# Fitting a nanobody to a strand and a loop

A protein surface that mixes oily and polar groups sets a binder two tasks at once: cover the hydrophobic side chains, and replace the hydrogen bonds that polar groups give up when water leaves. The site here is such a mixture, with strands carrying leucine, valine, threonine and lysine beside a loop of serine, glycine, glutamate and tyrosine. It belongs to a DNA polymerase III subunit alpha C-terminal domain-containing protein from Paenibacillaceae.

Target sequence: MYVRIAADREQPAVLAALKRLIAEHHGPVPVVLYYEKTQKTLGLSGEYNVKPSPALFSRIEELLGEQSVKVK

The starting binder is a 124-residue nanobody: QLQLVESGGGLVQAGGSLRLSCTASGRTYTMGWFRQGPGKEREFVASISGSGSSTYYADSVKGRFTISRDNAKNTLYLQMNSLKSEDTAVYYCAKLAFYSIDSGGTTEEGVDVWGKGTRVTVSS

Predicted structure:
């Protein structure tokens, strides 16, 4: 699951909320973060693997903005 | 809380081999080894995914060191071959939170939990 973090959403409170949200939806799919401001791509440890769902995507987009999540 | 305990450090001659172990008190995911030589900053050595299917090495140890794990025993290993005096350091087991996709390694910022360290001395 790819999550784009826009420069205006790169804030400690937002990132903490994203981590908590990911932990609530544990599953088999790896998470990759893309930081737009620094153009860095980070892989998360397997403990942060998720189970993709429409509910998870909606919550991520509410936090990070439209089209902030992709599953490929 | 998760505890990491290293063992297997000691004195070894250059060209020799040594195997380090790290026992975790609970379930682990992405794990790694770091080391700190005398008067140096702590540096990344190797990492391994939770399943063991993916490994990554610092350029200075590629081809000489092998990271592995036994998930049934919650144990991480570092097989060190062809040891050099520059490998003299305190070696730390680490639980990683994240890593760079581009480099495959990480800095201390990517570490959640550190072990106590085990000393390795390579004599010439």
């Amino acid at each position: 699951m790819y999550v784009r973090i826009a420069a205006d959403r790169e804030q400690p409170a937002v990132l903490a909320a994203l981590k908590r949200l990911i932990a609530e939806h544990h599953g088999p799919v790896p998470v990759v973060l893309y930081y737009e401001k620094t153009q860095k791509t980070l892989g998360l440890s397997g403990e942060y693997n998720v189970k993709p769902s429409p509910a998870l995507f909606s919550r991520i987009e509410e936090l990070l903005g439209e089209q902030s999540v992709k599953v490929k | 809380q998760l505890q990491l305990v290293e063992s297997g450090g000691g004195l070894v001659q250059a060209g020799g081999s040594l195997r380090l172990s790290c026992t975790a008190s609970g379930r682990t995911y992405t794990m790694g080894w770091f080391r700190q030589g005398p008067g140096k900053e702590r540096e990344f050595v190797a990492s391994i995914s939770g399943s063991g299917s993916s490994t990554y090495y610092a350029d200075s140890v590629k081809g000489r060191f092998t990271i592995s794990r036994d998930n049934a025993k919650n144990t991480l290993y570092l097989q060190m071959n062809s040891l050099k005096s520059e490998d003299t350091a305190v070696y730390y087991c680490a639980k990683l939170a994240f890593y760079s996709i581009d480099s495959g390694g990480t800095t201390e910022e990517g570490v959640d939990v550190w072990g106590k360290g085990t000393r390795v001395t390579v004599s010439s």

All structures and outcomes below are computer predictions, with no experiment behind them. Residues are numbered sequentially along each chain, not by an antibody scheme. Each variant is compared with its parent, the best design up to that point.

## T30D

Is there a binding penalty for T30D? Yes, one is predicted. The substitution trades the binder's neutral threonine for a negatively charged aspartate. Neither the starting design nor the variant can be placed reliably on the target, so contacts cannot explain the result. The parent keeps T30.

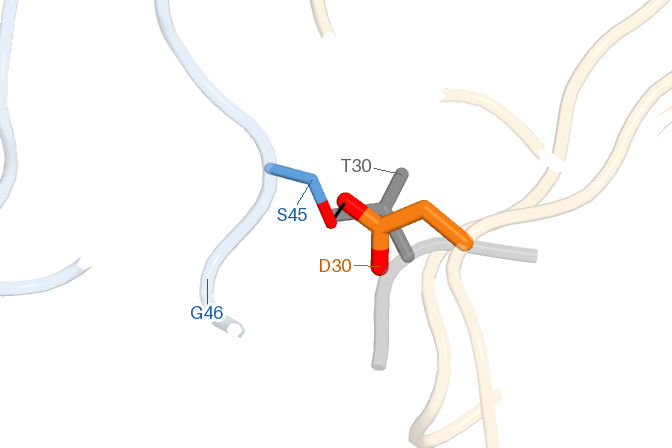
T30D near target S45 and G46, with the old side chain in gray, the new one in orange and target residues in blue. These views use one predicted model apiece and draw its polar contacts as dashes; the discussion ignores those that don't recur across predictions.

## Y99E

How does the Y99E variant bind compared with the parent? More weakly, the prediction says. An aromatic ring on the binder gives way to a flexible acid. Losing hydrophobic surface could matter, but with both binding modes uncertain, that is only a guess.

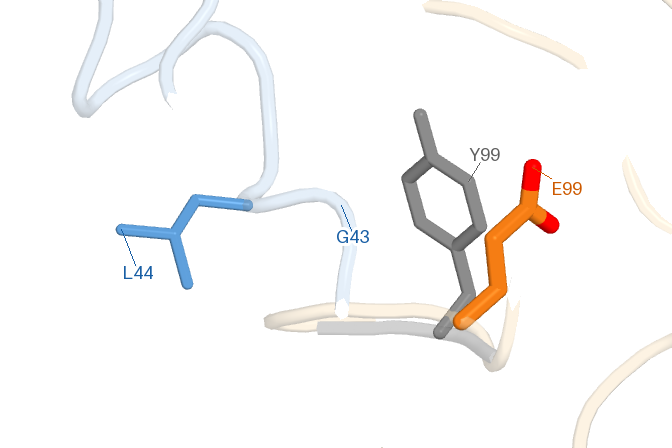
The binder's Y99E substitution beside target G43 and L44.

## Y29A

If we make Y29A, do we lose affinity? Yes, predicted affinity falls. Alanine cuts the binder's tyrosine back to a methyl group. There is again no dependable complex to interpret, and the starting design remains the parent.

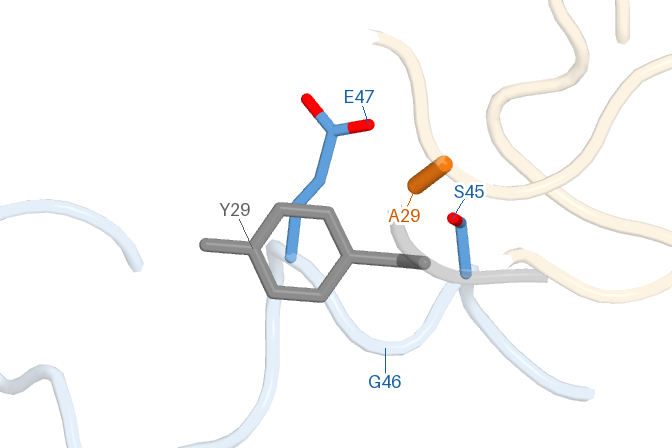
Y29A shown with target S45, G46 and E47.

## A97R

Is A97R harmful or helpful? Helpful, going by the model. With alanine the nanobody has no well-defined position; with arginine it has one, in which the backbone of binder R97 hydrogen-bonds to the backbone of target S45.

Alanine has the same backbone groups, so this bond alone does not explain the gain. The long, positive side chain may favor the arrangement indirectly. A97R is carried forward.

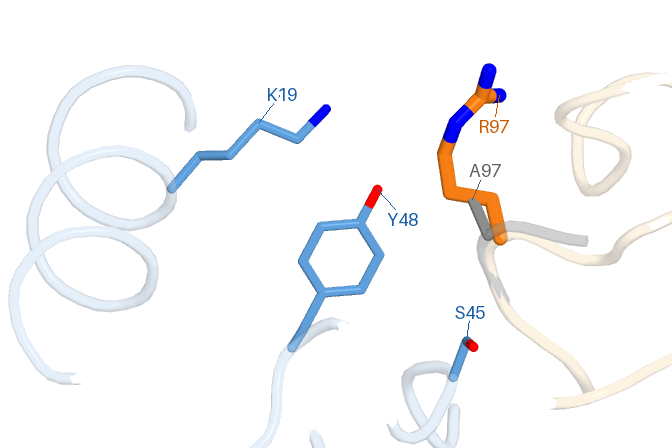
A97R with target K19, S45 and Y48.

## R97N

True or false: R97N costs the binder some of its binding? True, and the predicted loss is large. The parent's backbone bond to target S45 gives way to an uncertain placement. Asparagine is polar but shorter and uncharged, which suggests that hydrogen-bonding ability is not enough here.

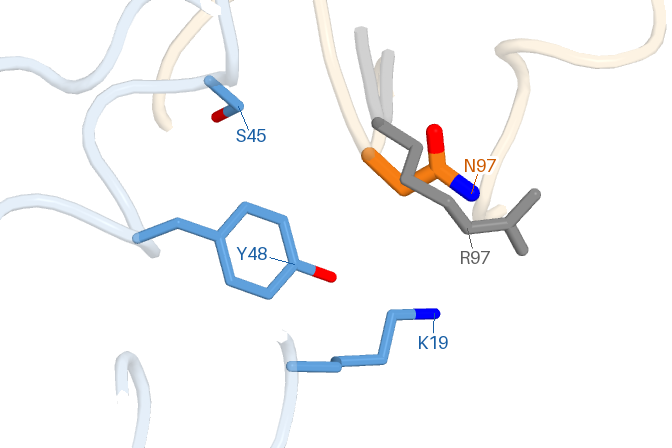
R97N laid onto the parent's pose, with target K19, S45 and Y48.

## R97H

Does R97H carry a binding penalty? Yes, a heavy one in the model. The complex again becomes too uncertain to support the backbone bond to target S45. Alanine, asparagine and the mostly neutral histidine all trail arginine, so its reach, its charge or both may matter. R97 stays.

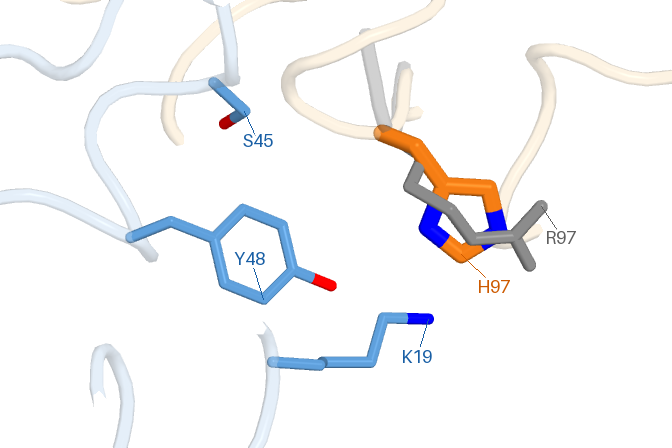
R97H superimposed on the parent's pose, alongside target K19, S45 and Y48.

## S100W

How does S100W compare with the parent? It is expected to bind more weakly. Binder S100 only grazes target T41 and L42, so a larger side chain might seem to offer more contact. With tryptophan, however, no clear binding mode emerges. Its bulky fused rings may be hard to accommodate.

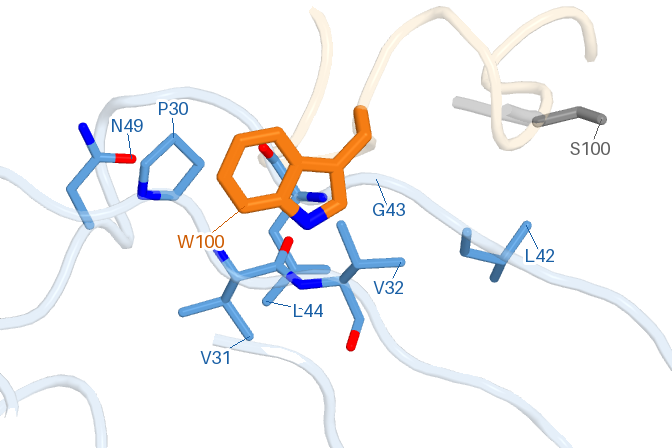
S100W laid onto the parent's pose, among target P30, V31, V32, L42, G43, L44 and N49.

## T30S

Do we give up affinity with T30S? Yes, computed affinity drops. Binder T30 rests against target S45, whereas the serine variant cannot be positioned with confidence. Serine keeps the hydroxyl and lacks the methyl group, so a hydroxyl alone seems insufficient beside this loop.

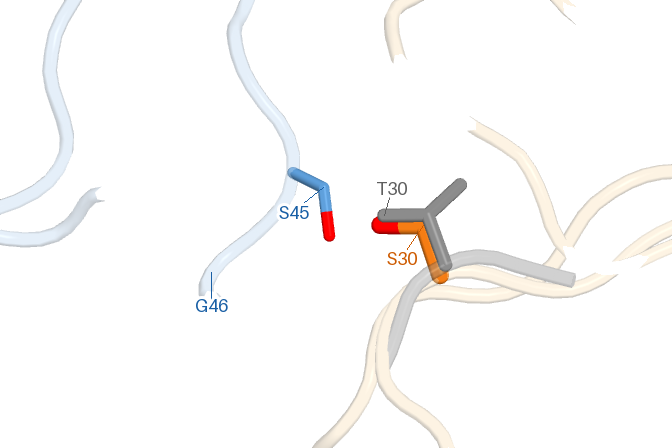
T30S next to target S45 and G46.

## K95R

Does K95R help or harm? It harms predicted binding badly. Binder K95 forms a salt bridge with target E47, and the arginine variant has no settled placement. Arginine preserves the positive charge but spreads it over a broad, flat group at the end of a longer side chain. The pairing probably depends on geometry as well as charge.

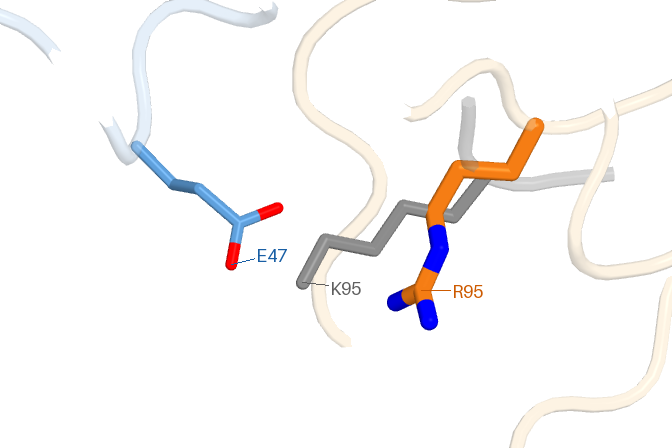
K95R and target E47.

## F98N

True or false: F98N weakens the binder's hold? True, modelled binding falls sharply. Binder F98 lies against target L42 and L44, a natural match between a nonpolar ring and oily side chains. With asparagine the docking becomes unreliable, plausibly because a small polar amide covers leucines poorly.

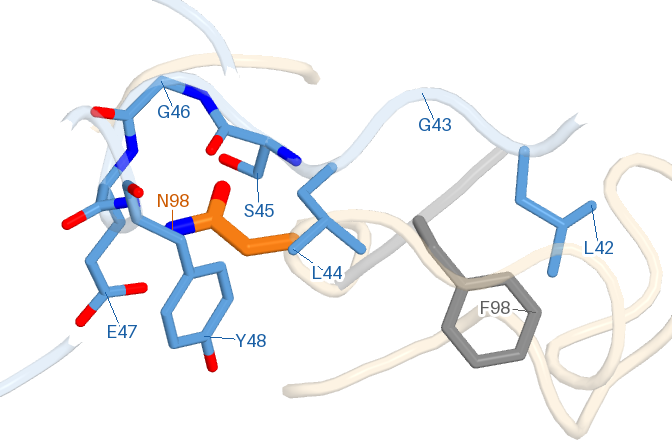
F98N overlaid on the parent's pose, with target residues L42 through Y48.

## K95H

Any binding penalty from K95H? Yes, the model predicts one. The parent's salt bridge to target E47 has no clear counterpart, since the variant's position is uncertain. Histidine is shorter than lysine and mostly uncharged at neutral pH. Still, it costs less than arginine does, another hint that charge is only part of the story.

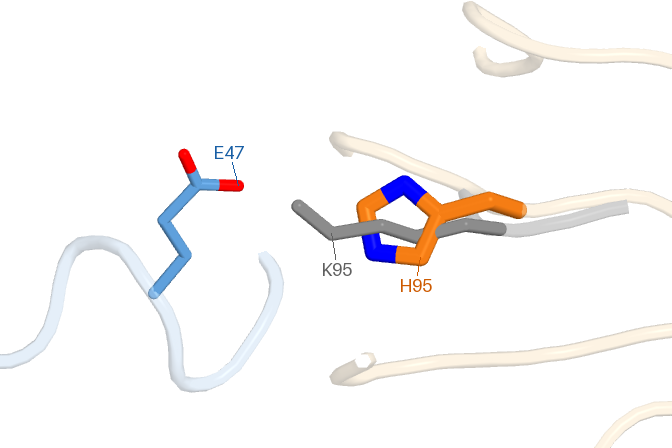
K95H shown with target E47.

## F98I

How does the F98I variant bind relative to the parent? Less tightly, by prediction. Isoleucine is hydrophobic, yet it yields no convincing replacement for the arrangement in which F98 covers target L42 and L44. The loss is milder than with asparagine, suggesting that oiliness helps and that the ring's size or flatness adds something more. The parent still carries only A97R.

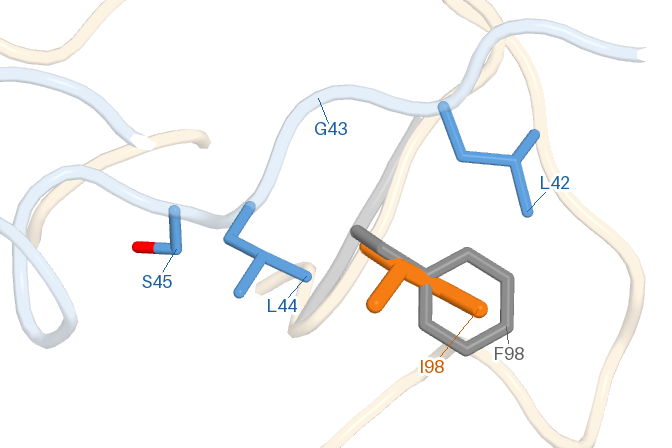
F98I beside target L42, G43, L44 and S45.

## S100Y

If we make S100Y, do we lose affinity? No, we are predicted to gain it. Where serine just brushes target T41 and L42, binder Y100 packs against L42. The gain comes even though neighboring binder I101 loses its contact with target V32.

A single ring may cover the leucine while fitting where tryptophan's larger ring system struggles. S100Y joins A97R in the parent.

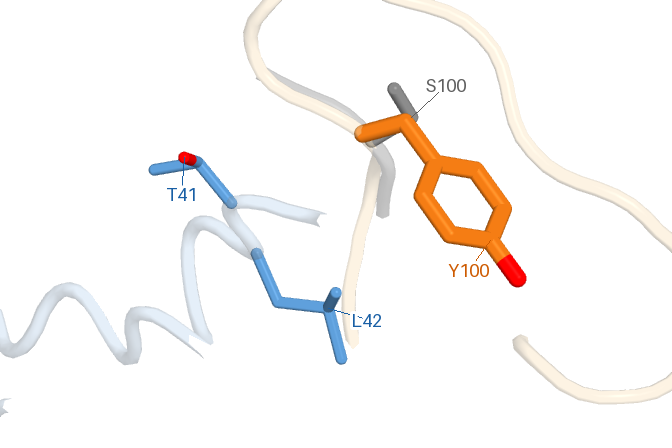
S100Y with target T41 and L42.

## Y29H

Is Y29H helpful or harmful? Harmful, according to the calculation. Binder Y29 lies across target G46 and E47, while histidine keeps only the contact with E47. The smaller, more polar ring probably covers this loop less well.

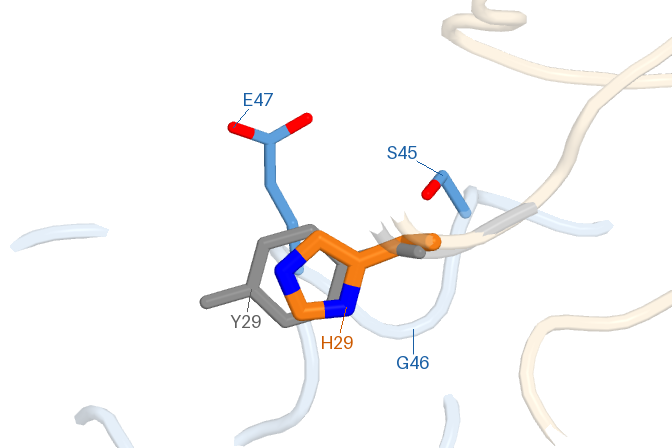
Y29H alongside target S45, G46 and E47.

## Y29S

True or false: Y29S gives up some binding? True, predicted binding is lower. Tyrosine's packing against target G46 and E47 is replaced by hydrogen bonding from serine to their backbone. Binder T30 and the backbone of binder L96 also gain hydrogen bonds to target S45.

Why is that not an improvement? Polar groups already bond to water, so new hydrogen bonds can bring little net benefit, perhaps too little here to repay the loss of the ring. Y29 stays.

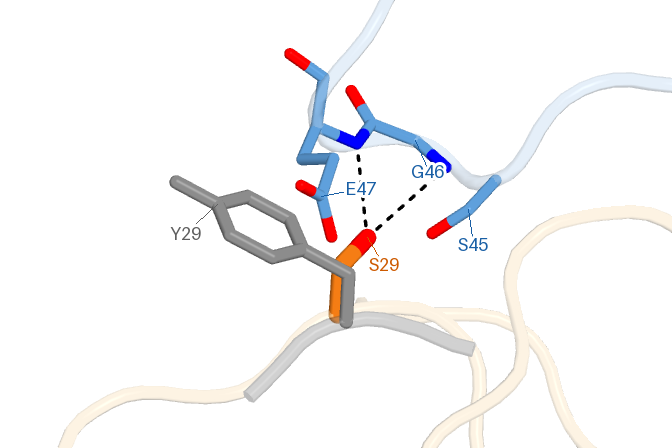
Y29S near target S45, G46 and E47.

## Y100T

Is there a price for Y100T? Yes, a steep one in predicted binding. Binder Y100's packing against target L42 shrinks to a glancing touch on T41 and L42, much as with the original serine. This supports the idea that small side chains here leave the leucine poorly covered.

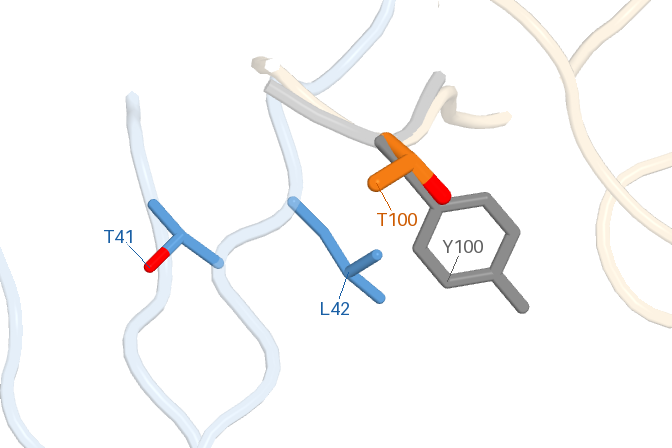
Y100T beside target T41 and L42.

## T30P

How does T30P bind compared with the parent? Far more weakly, in the model. Binder T30 sits against target S45, but the proline variant finds no reliable position. Proline restricts the backbone and removes its amide hydrogen, either of which could disturb this binder loop.

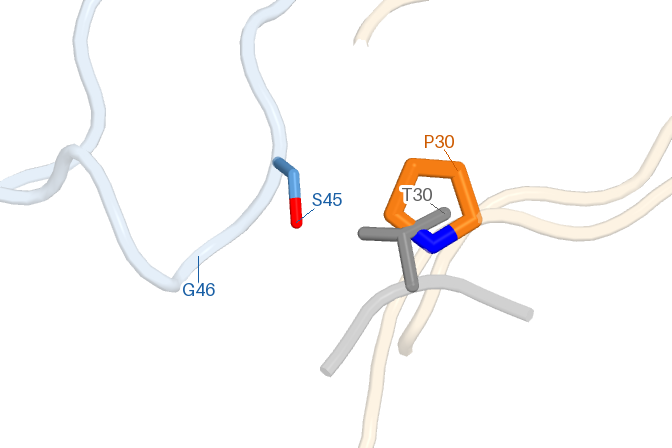
T30P with target S45 and G46.

## T30D

If we make T30D in the parent carrying A97R+S100Y, do we lose affinity? No, predicted affinity rises. Binder D30 keeps threonine's contact with target S45 and adds a hydrogen bond to the backbone of target G46, while binder Y29 stops packing against G46. A carboxylate is a good acceptor for a backbone amide, which may account for the gain.

The same substitution fares worse than its parent in the starting design. Aspartate may pay off only once the rest of the binder holds it near a partner, though these variants cannot separate the roles of A97R and S100Y in that. T30D is kept.

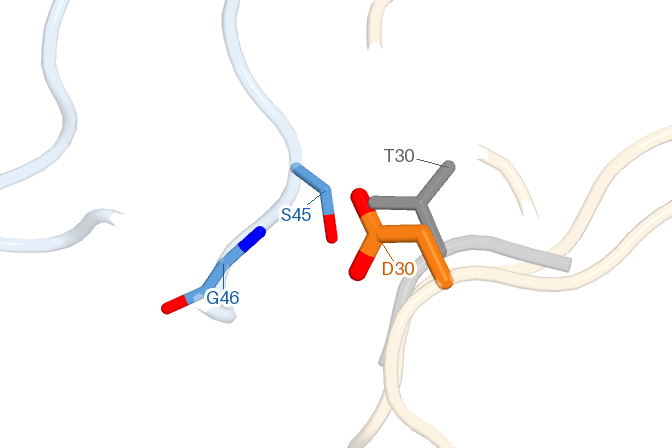
T30D beside target S45 and G46.

## T30D+A97R+S100Y

The best design overall combines T30D+A97R+S100Y. It is predicted to bind far better than the starting nanobody, although confidence in its modelled interface is only moderate.

Final sequence: QLQLVESGGGLVQAGGSLRLSCTASGRTYDMGWFRQGPGKEREFVASISGSGSSTYYADSVKGRFTISRDNAKNTLYLQMNSLKSEDTAVYYCAKLRFYYIDSGGTTEEGVDVWGKGTRVTVSS

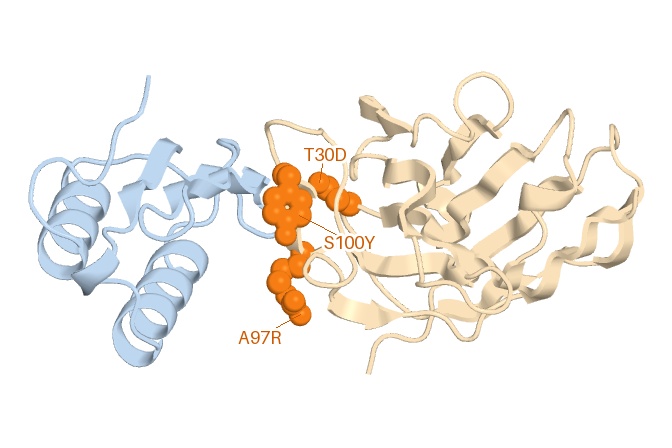
The whole final complex, with the target in pale blue, the binder in pale orange and the side chains that differ from the start as orange spheres.

## What this target wants from a binder

The predictions favor a binder that runs its backbone along the target's strand and into the adjoining loop. Binder R97, Y99 and I101 form backbone-to-backbone hydrogen bonds with target S45, G43 and T41, respectively. Side chains still matter: position 97 prefers arginine to alanine, asparagine or histidine, for reasons the contacts leave open.

Around that pairing, the models favor well-fitted hydrophobic cover, with binder F98 on target L42 and L44 and binder Y100 on L42. Binder Y99 rests on target G43, and in the final complex binder I101 contacts target T41, G43 and once more V32, though no variant tests I101.

At the target's loop, the preferred binder residues are a tyrosine at 29 against E47, a lysine at 95 for the salt bridge to E47 and, with the other substitutions in place, an aspartate at 30 bonding to the G46 backbone. Binder D112 also lies close to target E47, a possible repulsion that remains unexplored.

The predictions argue against shrinking the rings at binder positions 29, 98 and 100, putting tryptophan at 100, or putting serine or proline at 30. They also caution against assuming that similar residues are interchangeable, as lysine and arginine at 95 show, or that extra hydrogen bonds will make up for lost packing.